Target, a DNA-directed DNA polymerase from Methanohalophilus (possibly a single domain of it): MPVLDNLADDVIKKTIKRGVSFRQVTLIVITSDFKTQTRNHTLQRAVAEKEILRSNLDKLLTTFLEENKLAIRRIGVRVAGLQEVSSQTTLASYF

Starting design, an 87-residue minibinder: MSEEVRERVREKVRRIYRENRGDKNFKGLAGVESIYNFFFIYVEGKNGELVPVLIEFDEAENEEEAEEVMLYFLQVLDEVEAEEAAQ

The predicted pose of the binder on its target:
């Protein structure tokens, strides 16, 4: 999804600006029968990296679509498990 | 979550809907993304494009409240679309 790339970039910019990283990614969907379902993934460590966020969202969505045949009406995405990072550590963690 | 907070969520979604419904390409509201107290509502176009709109919602004081707010943003998309279609 091209929109996920733009949203992942915005989310990463906001996490960097606030000095935080995340360890949990949650996909929330409302299916065509109006039921809400969630899928979570917990990372081995907190990160603030766009490609990791995007990759996890893609995996959660792909896994969800393999398990469920109903159309998706709404998608929600949340990052959680936030940790503060120092400004020194934040610079080092970008490579 | 208080009813005052719920109404503020609804009003923010109504505003986004109303700001977009005059656009020929507008199809509807598709989803929500959140981090901390930031929320993004996807505005869907008729060609399948999704455009995020950032909403800051600072009434959430912790992760549990932020999750409740996020779930309510997602749920209320259907309510707002139904209201606006009835006009």
């Amino acid at each position: 999804m091209p929109v996920l790339d733009n949203l992942a970039d915005d989310v990463i910019k906001k996490t960097i600006k606030r000095g935080v990283s995340f360890r949990q990614v949650t996909l929330i969907v409302i299916t065509s029968d109006f039921k809400t379902q969630t899928r979570n993934h917990t990372l081995q460590r907190a990160v603030a990296e766009k490609e990791i966020l995007r990759s996890n969202l893609d995996k959660l969505l792909t896994t969800f679509l393999e398990e469920n045949k109903l159309a998706i009406r709404r998608i929600g995405v949340r990052v959680a498990g936030l940790q503060e990072v120092s400004s020194q550590t934040t610079l080092a963690s970008y490579f | 979550m208080s009813e005052e907070v719920r109404e503020r969520v609804r009003e923010k979604v109504r505003r986004i809907y109303r700001e977009n419904r005059g656009d020929k390409n507008f199809k509807g509201l598709a989803g929500v993304e959140s981090i901390y107290n930031f929320f993004f509502i996807y505005v869907e176009g008729k060609n399948g494009e999704l455009v995020p709109v950032l909403i800051e919602f600072d009434e959430a004081e912790n992760e549990e409240e932020a999750e409740e707010v996020m779930l309510y943003f997602l749920q209320v998309l259907d309510e707002v679309e139904a209201e606006e279609a009835a006009q």

The target site has a helical part, from Val3 to Arg18, and a sheet part that includes Ile28, Ile30, Phe34, Thr36 and the stretch from Arg73 to Leu82. It mixes hydrophobic side chains with mostly basic charges. All structures and outcomes here are computed predictions, not laboratory measurements.

Each variant is built on and compared with the reference, the best design so far. The first reference is the starting design, which cannot be placed on the target with confidence.

## Variant 1

Within the binder, G31R, E33H and Y42V together decrease predicted affinity. The first two mutations lie in the binder's first strand and the third in its second. Neither design docks reliably, so no contact explains the difference.

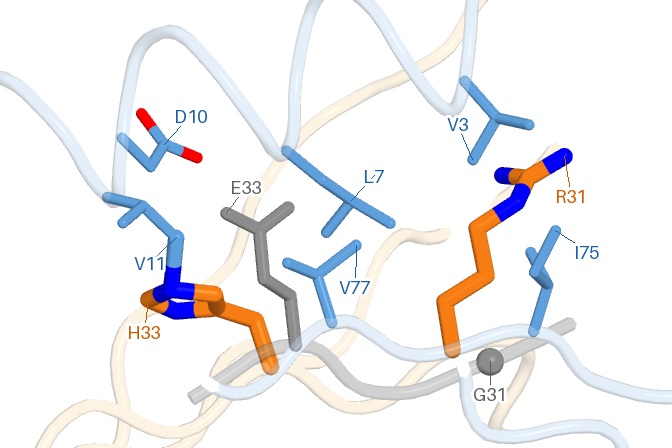
E33H and G31R near target Leu7, Asp10 and Ile75, with old side chains gray, new ones orange and target residues blue. Dashes in these pictures mark polar contacts in a single prediction; some don't hold up in repeat predictions, and the text doesn't count them.

## Variant 2

The combination of L29R, G31E and S34R is a predicted loser for binding. It puts charges along the binder's first strand, but the binding mode remains undefined and the cause is unclear.

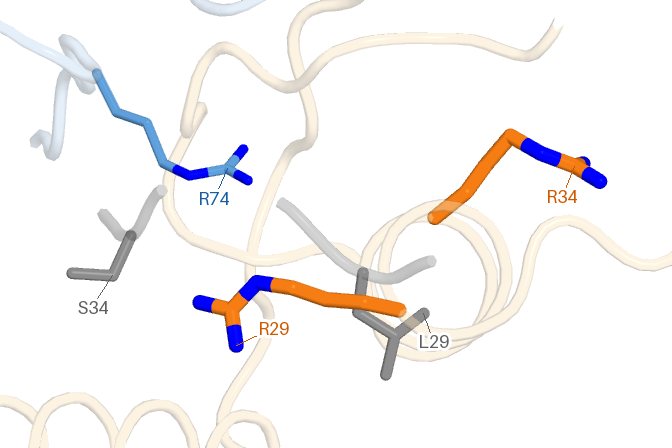
S34R and L29R near target Arg74, with the old binder laid onto the new pose.

## Variant 3

For S34R and A66F, the computed verdict is unfavorable. Adding bulk to the binder's first strand and second helix again yields no dependable complex to interpret. The reference remains the starting design.

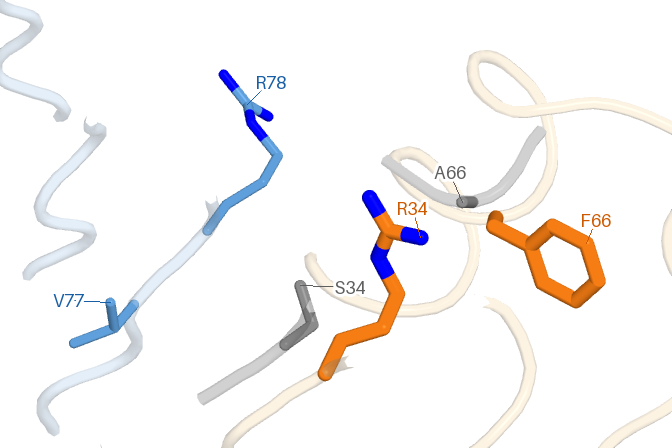
S34R and A66F with target Val77 and Arg78.

## Variant 4

With E33F and Q75E installed, the design is predicted to be a far superior binder, and a well-defined complex appears. Binder Phe33 rests against target Leu7, Asp10, Val11 and Lys14. Binder Glu75, in the second helix, lies against target Ile30 and Thr36 and hydrogen-bonds to the latter.

An aromatic ring plausibly suits this partly hydrophobic helix face better than a glutamate, which target Asp10 could repel, but the two mutations are not tested separately. Both are carried into the new reference.

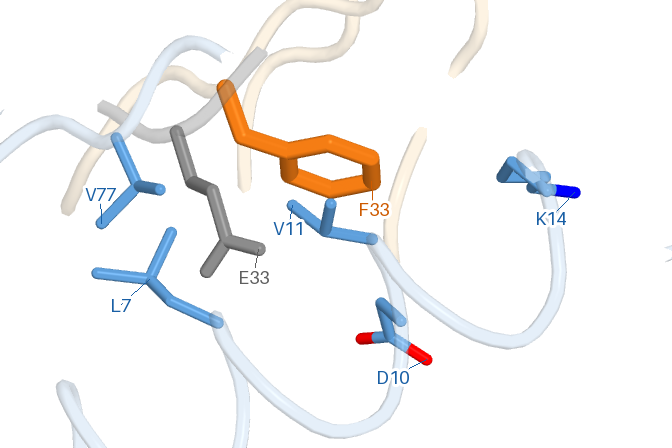
E33F with target Leu7, Asp10, Val11, Lys14 and Val77.

## Variant 5

The F33L, I35V and A66Y variant, modelled with the target, appears to be a much weaker binder and no longer docks reliably. In the reference, binder Phe33 covers the target helix, Ile35 contacts target Lys14, Val79 and Leu82, and Ala66 only grazes target Arg78. Shrinking both strand residues may underfill the interface, while the tyrosine may crowd it.

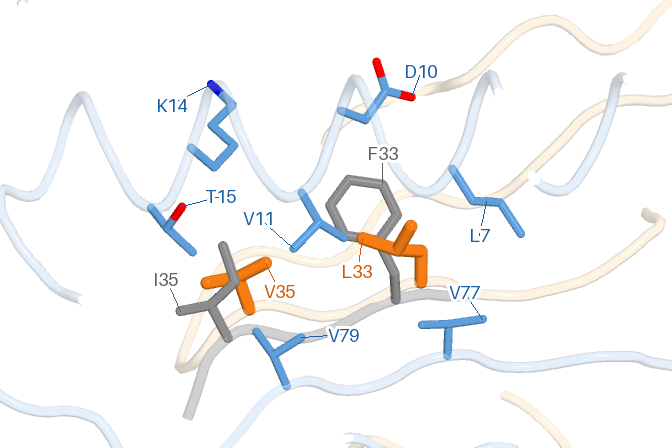
I35V and F33L with target Leu7, Val11, Lys14 and Val79.

## Variant 6

The A30L, I35M and F40Y form is expected to grip the target less tightly. Binder Leu30, like the alanine, makes only glancing contact. Met35 keeps target Val79 and Leu82 but trades Lys14 for Thr15, and Tyr40 meets target Lys14 as the phenylalanine did.

Binder Phe33 loses target Leu7 and Asp10, which may outweigh gains elsewhere, including a backbone hydrogen bond to target Ile75.

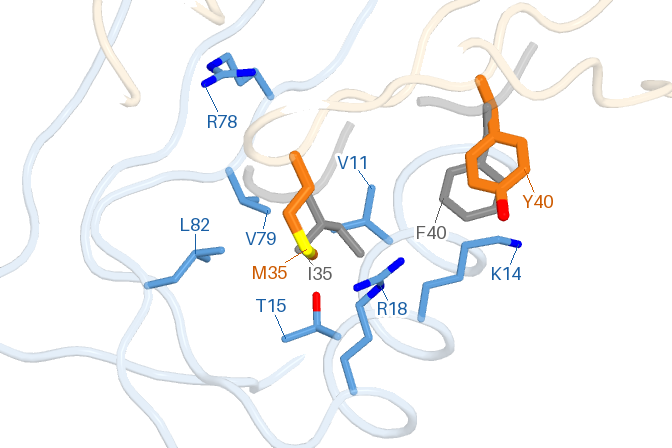
I35M and F40Y with target Lys14, Thr15, Val79 and Leu82.

## Variant 7

Together, L74K, D78Y and E81L sharply decrease predicted affinity, leaving no trustworthy pose. In the reference's second helix, Leu74 sits against target Ile28, Ile30, Arg74 and Ile75. Binder Asp78 forms salt bridges with target Arg73 and Arg74, and binder Glu81 with Arg74. The mutations remove both acids and put a positive charge at a hydrophobic patch beside those arginines; either could be costly.

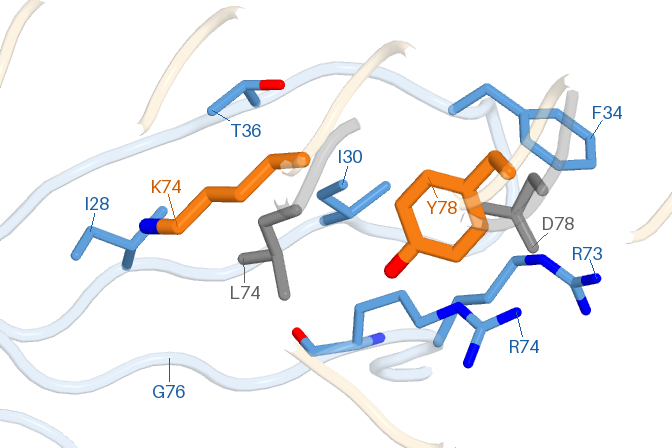
L74K and D78Y near target Ile28, Ile30, Arg73 and Arg74, with the variant laid onto the earlier design's pose.

## Variant 8

The set Y36Q, L50I and L77V is a predicted loser by a wide margin. Binder Gln36, in a loop, gains a hydrogen bond to target Arg18 but lacks the backbone pairing that Tyr36 made with target Val79. Binder Ile50 and Val77 largely give up the leucines' contacts, with target Val3 and Asn6 and with target Arg74, respectively. The new polar bonds, here and elsewhere, seemingly cannot offset the looser packing.

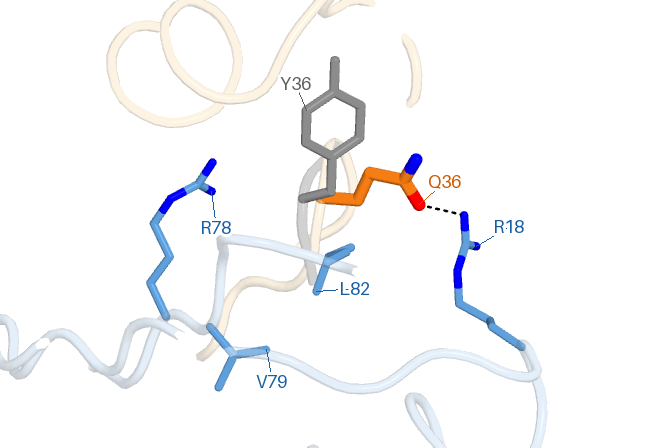
Y36Q with target Arg18, Arg78, Val79 and Leu82.

## Variant 9

For R21K, G31L and V32A, the predicted binding verdict is favorable. Binder Gly31 only brushed target Ile75, whereas Leu31 reaches target Val3 and Leu7. Binder Ala32 preserves the backbone hydrogen bond with target Val77, and position 21, in the first helix, has no lasting target contact either way.

Added hydrophobic burial by Leu31 is the likeliest explanation, though it is not isolated and some contacts with target Asn6 and Lys14 are lost. All three mutations enter the reference.

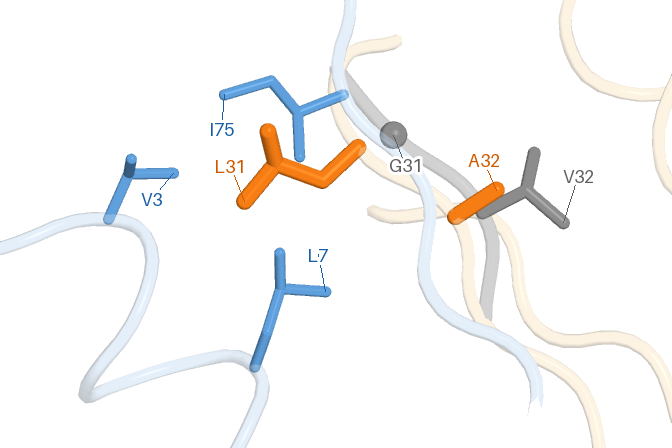
V32A and G31L with target Val3, Leu7 and Ile75.

## Variant 10

With E44L and A66E installed, the model predicts a far inferior binder. Binder position 44 remains without a steady target contact, while Glu66 replaces a marginal contact with a salt bridge to target Arg78. However, binder Ser34 and Tyr36 lose their hydrogen bonds to that arginine, and Phe33 loses target Lys14. The new charge pair may come at the expense of an existing network.

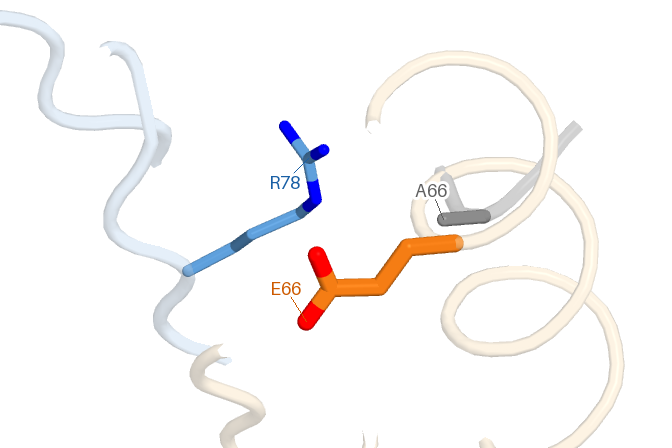
A66E with target Arg78.

## Variant 11

Modelled with the target, the L74Q and D78T variant seems much weaker, and its placement becomes uncertain. Glutamine brings a polar amide to where binder Leu74 covered target Ile28 and Ile30. Threonine cannot reproduce the salt bridges from binder Asp78 to target Arg73 and Arg74. As in variant 7, both positions change together, so their contributions remain unresolved.

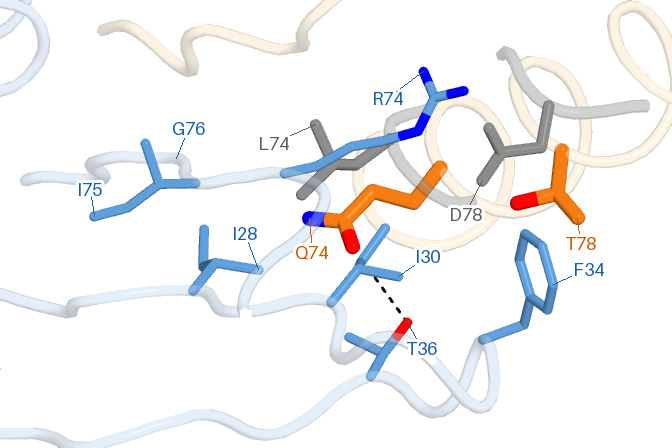
L74Q and D78T with target Ile28, Ile30, Phe34 and Arg74.

## Variant 12

The L31N, L77V and E81R form is predicted to hold the target far less tightly. Binder Asn31 hydrogen-bonds to the backbone of target Ile75 but abandons the leucine's contacts with Val3 and Leu7. Binder Val77 loses touch with target Arg74, and binder Arg81 places a like charge beside it where there was a salt bridge. Lost burial and repulsion could both contribute.

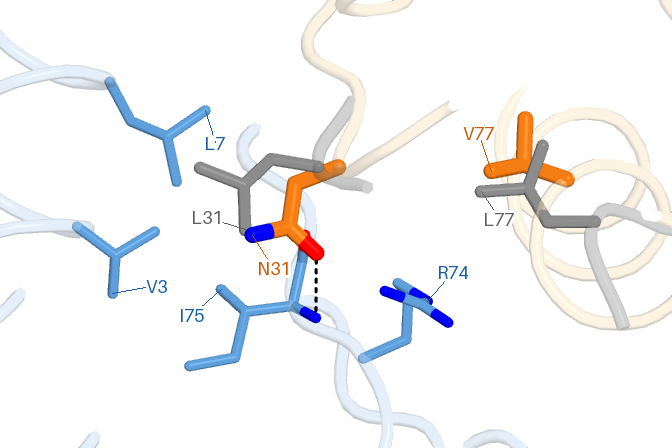
L31N and L77V with target Val3, Leu7, Arg74 and Ile75.

## Variant 13

Within the binder, Y36F, F38I and F40Y jointly increase predicted affinity. Binder Phe36 gives up the tyrosine's contact with target Val20, keeps those with Arg78 and Leu82, and restores backbone pairing with Val79. In the second strand, Ile38 and Tyr40 meet target Arg18 and Lys14, as their predecessors did. Binder Glu63 exchanges its salt bridge to target Arg78 for backbone-mediated hydrogen bonds with Arg78 and Gly81.

Better strand pairing may explain the gain. F40Y also occurs in variant 6, which fares worse, so it does not ensure improvement. All three mutations are carried forward.

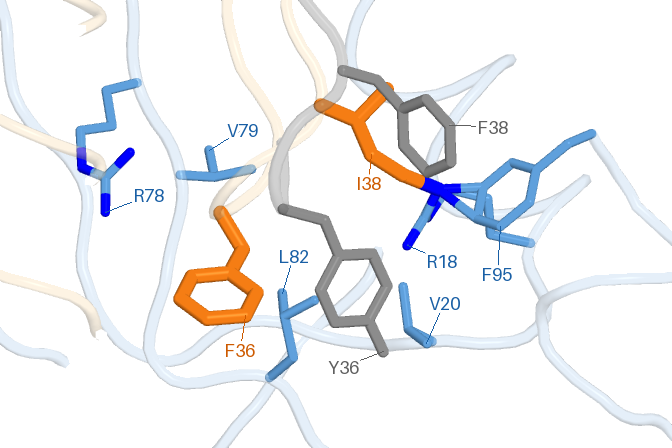
Y36F and F38I with target Arg18, Val20, Arg78, Val79 and Leu82.

## Variant 14

The combination of E63F, A66S and L71N ranks as a heavy loser for predicted binding, with no reliable complex. Phenylalanine cannot supply the side-chain hydrogen bond from binder Glu63 to the backbone of target Gly81, and asparagine is a polar substitute for binder Leu71 against target Ile28. These losses probably matter more than the change at the lightly engaged Ala66.

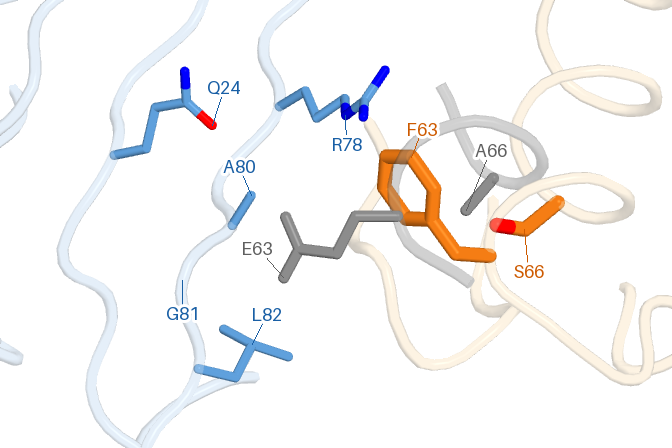
E63F and A66S with target Gln24, Arg78, Ala80 and Gly81.

## Variant 15

For M70S, L74E and E75H, the computed verdict is strongly unfavorable, and the model no longer settles on a pose. In the reference, binder Met70 and Leu74 cover target Ile28 and Gly76, while binder Glu75 hydrogen-bonds to target Thr36. A small polar residue and an acid likely make poor partners for this nonpolar surface, and histidine may not preserve the bond.

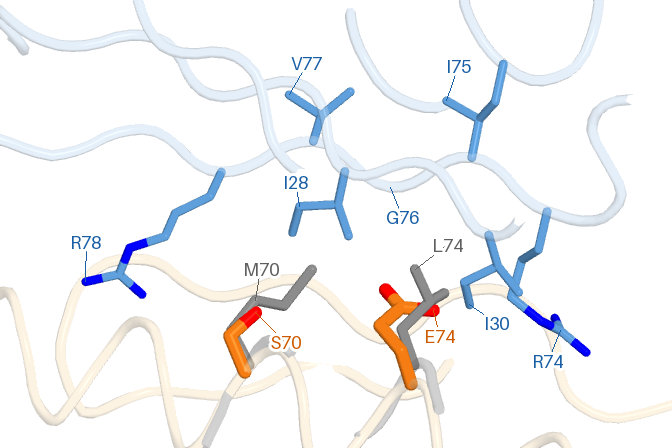
L74E and M70S with target Ile28, Ile30, Ile75 and Gly76.

## Variant 16

With A32V and F36Y installed, both restoring starting residues, the binder is expected to be inferior. Binder Val32 still pairs with the backbone of target Val77, but Tyr36 lacks the pairing with target Val79. Binder Leu31 and Phe33 also lose target Val3 and Leu7, respectively. Despite some new contacts, the slightly larger side chains appear to seat the strand less well.

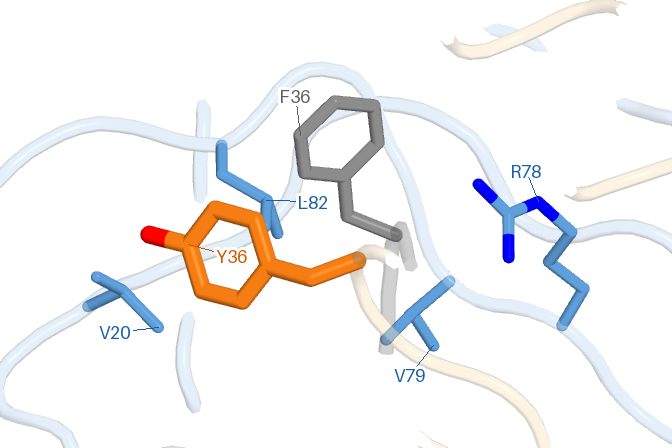
F36Y with target Val20, Arg78, Val79 and Leu82.

## Variant 17

The F33H, A66Q and L71I variant is seemingly a much weaker binder in the modelled complex. Binder His33 hydrogen-bonds to target Asp10 and retains Val11, but loses the phenylalanine's contacts with Leu7, Lys14 and Val77. Binder Gln66 gains a hydrogen bond to target Arg78, and Ile71 extends its contacts from target Ile28 to Thr36 and Thr38. Reduced hydrophobic coverage, along with lost pairing between binder Phe36 and target Val79, probably outweighs these additions.

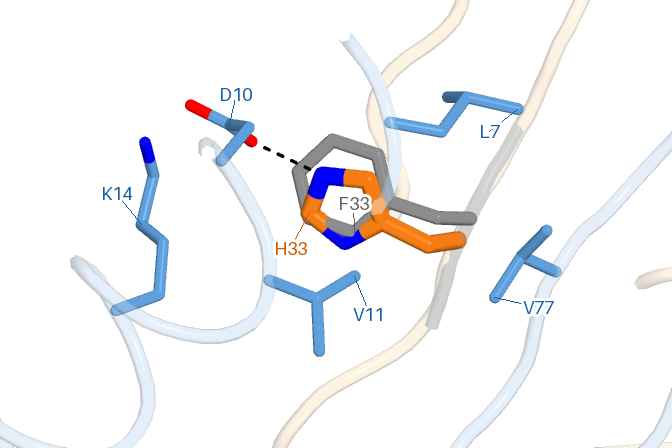
F33H with target Leu7, Asp10, Val11, Lys14 and Val77.

## Final design

Variant 13 is the best overall, with a confidently modelled interface and far better predicted binding than the start. It carries R21K, G31L, V32A, E33F, Y36F, F38I, F40Y and Q75E.

Final sequence: MSEEVRERVREKVRRIYRENKGDKNFKGLALAFSIFNIFYIYVEGKNGELVPVLIEFDEAENEEEAEEVMLYFLEVLDEVEAEEAAQ

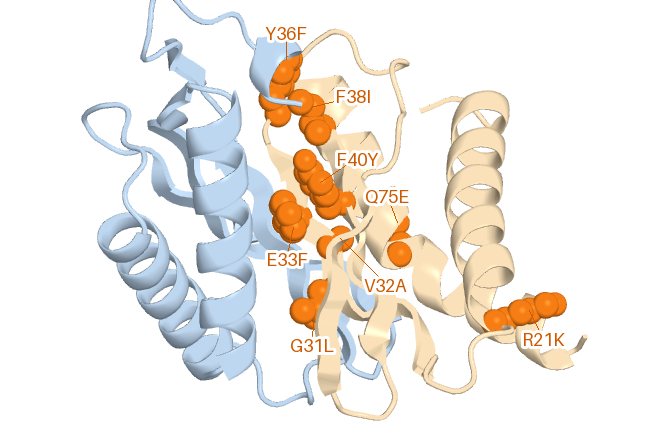
The whole final complex, with the target pale blue, the binder pale orange and side chains that differ from the start as orange spheres.

## What the target wants

Because mutations come in groups, preferences at single positions are inferences. The predictions favor a binder strand whose backbone pairs with target Val77 and Val79 through positions 32, 34 and 36, with alanine at 32 and phenylalanine at 36. Hydrophobic side chains along it cover the target: binder Leu31 on Val3 and Leu7, the large Phe33 ring on the helix face, and Ile35 near Val79 and Leu82.

On the binder's second helix, they favor nonpolar Met70, Leu71 and Leu74 over the patch around target Ile28, and a full-length leucine at 77 against target Arg74. Acids suit the margins: binder Asp78 and Glu81 face the target's Arg73–Arg74 pair, while binder Glu75 and Glu63 hydrogen-bond to target Thr36 and Gly81, respectively.

The predictions disfavor smaller or polar replacements at the hydrophobic positions, and a positive charge facing target Arg74. No variant that replaces binder Ala66 improves, even when it gains a bond to target Arg78. Here a new hydrogen bond or salt bridge seems a poor trade for established packing and strand pairing.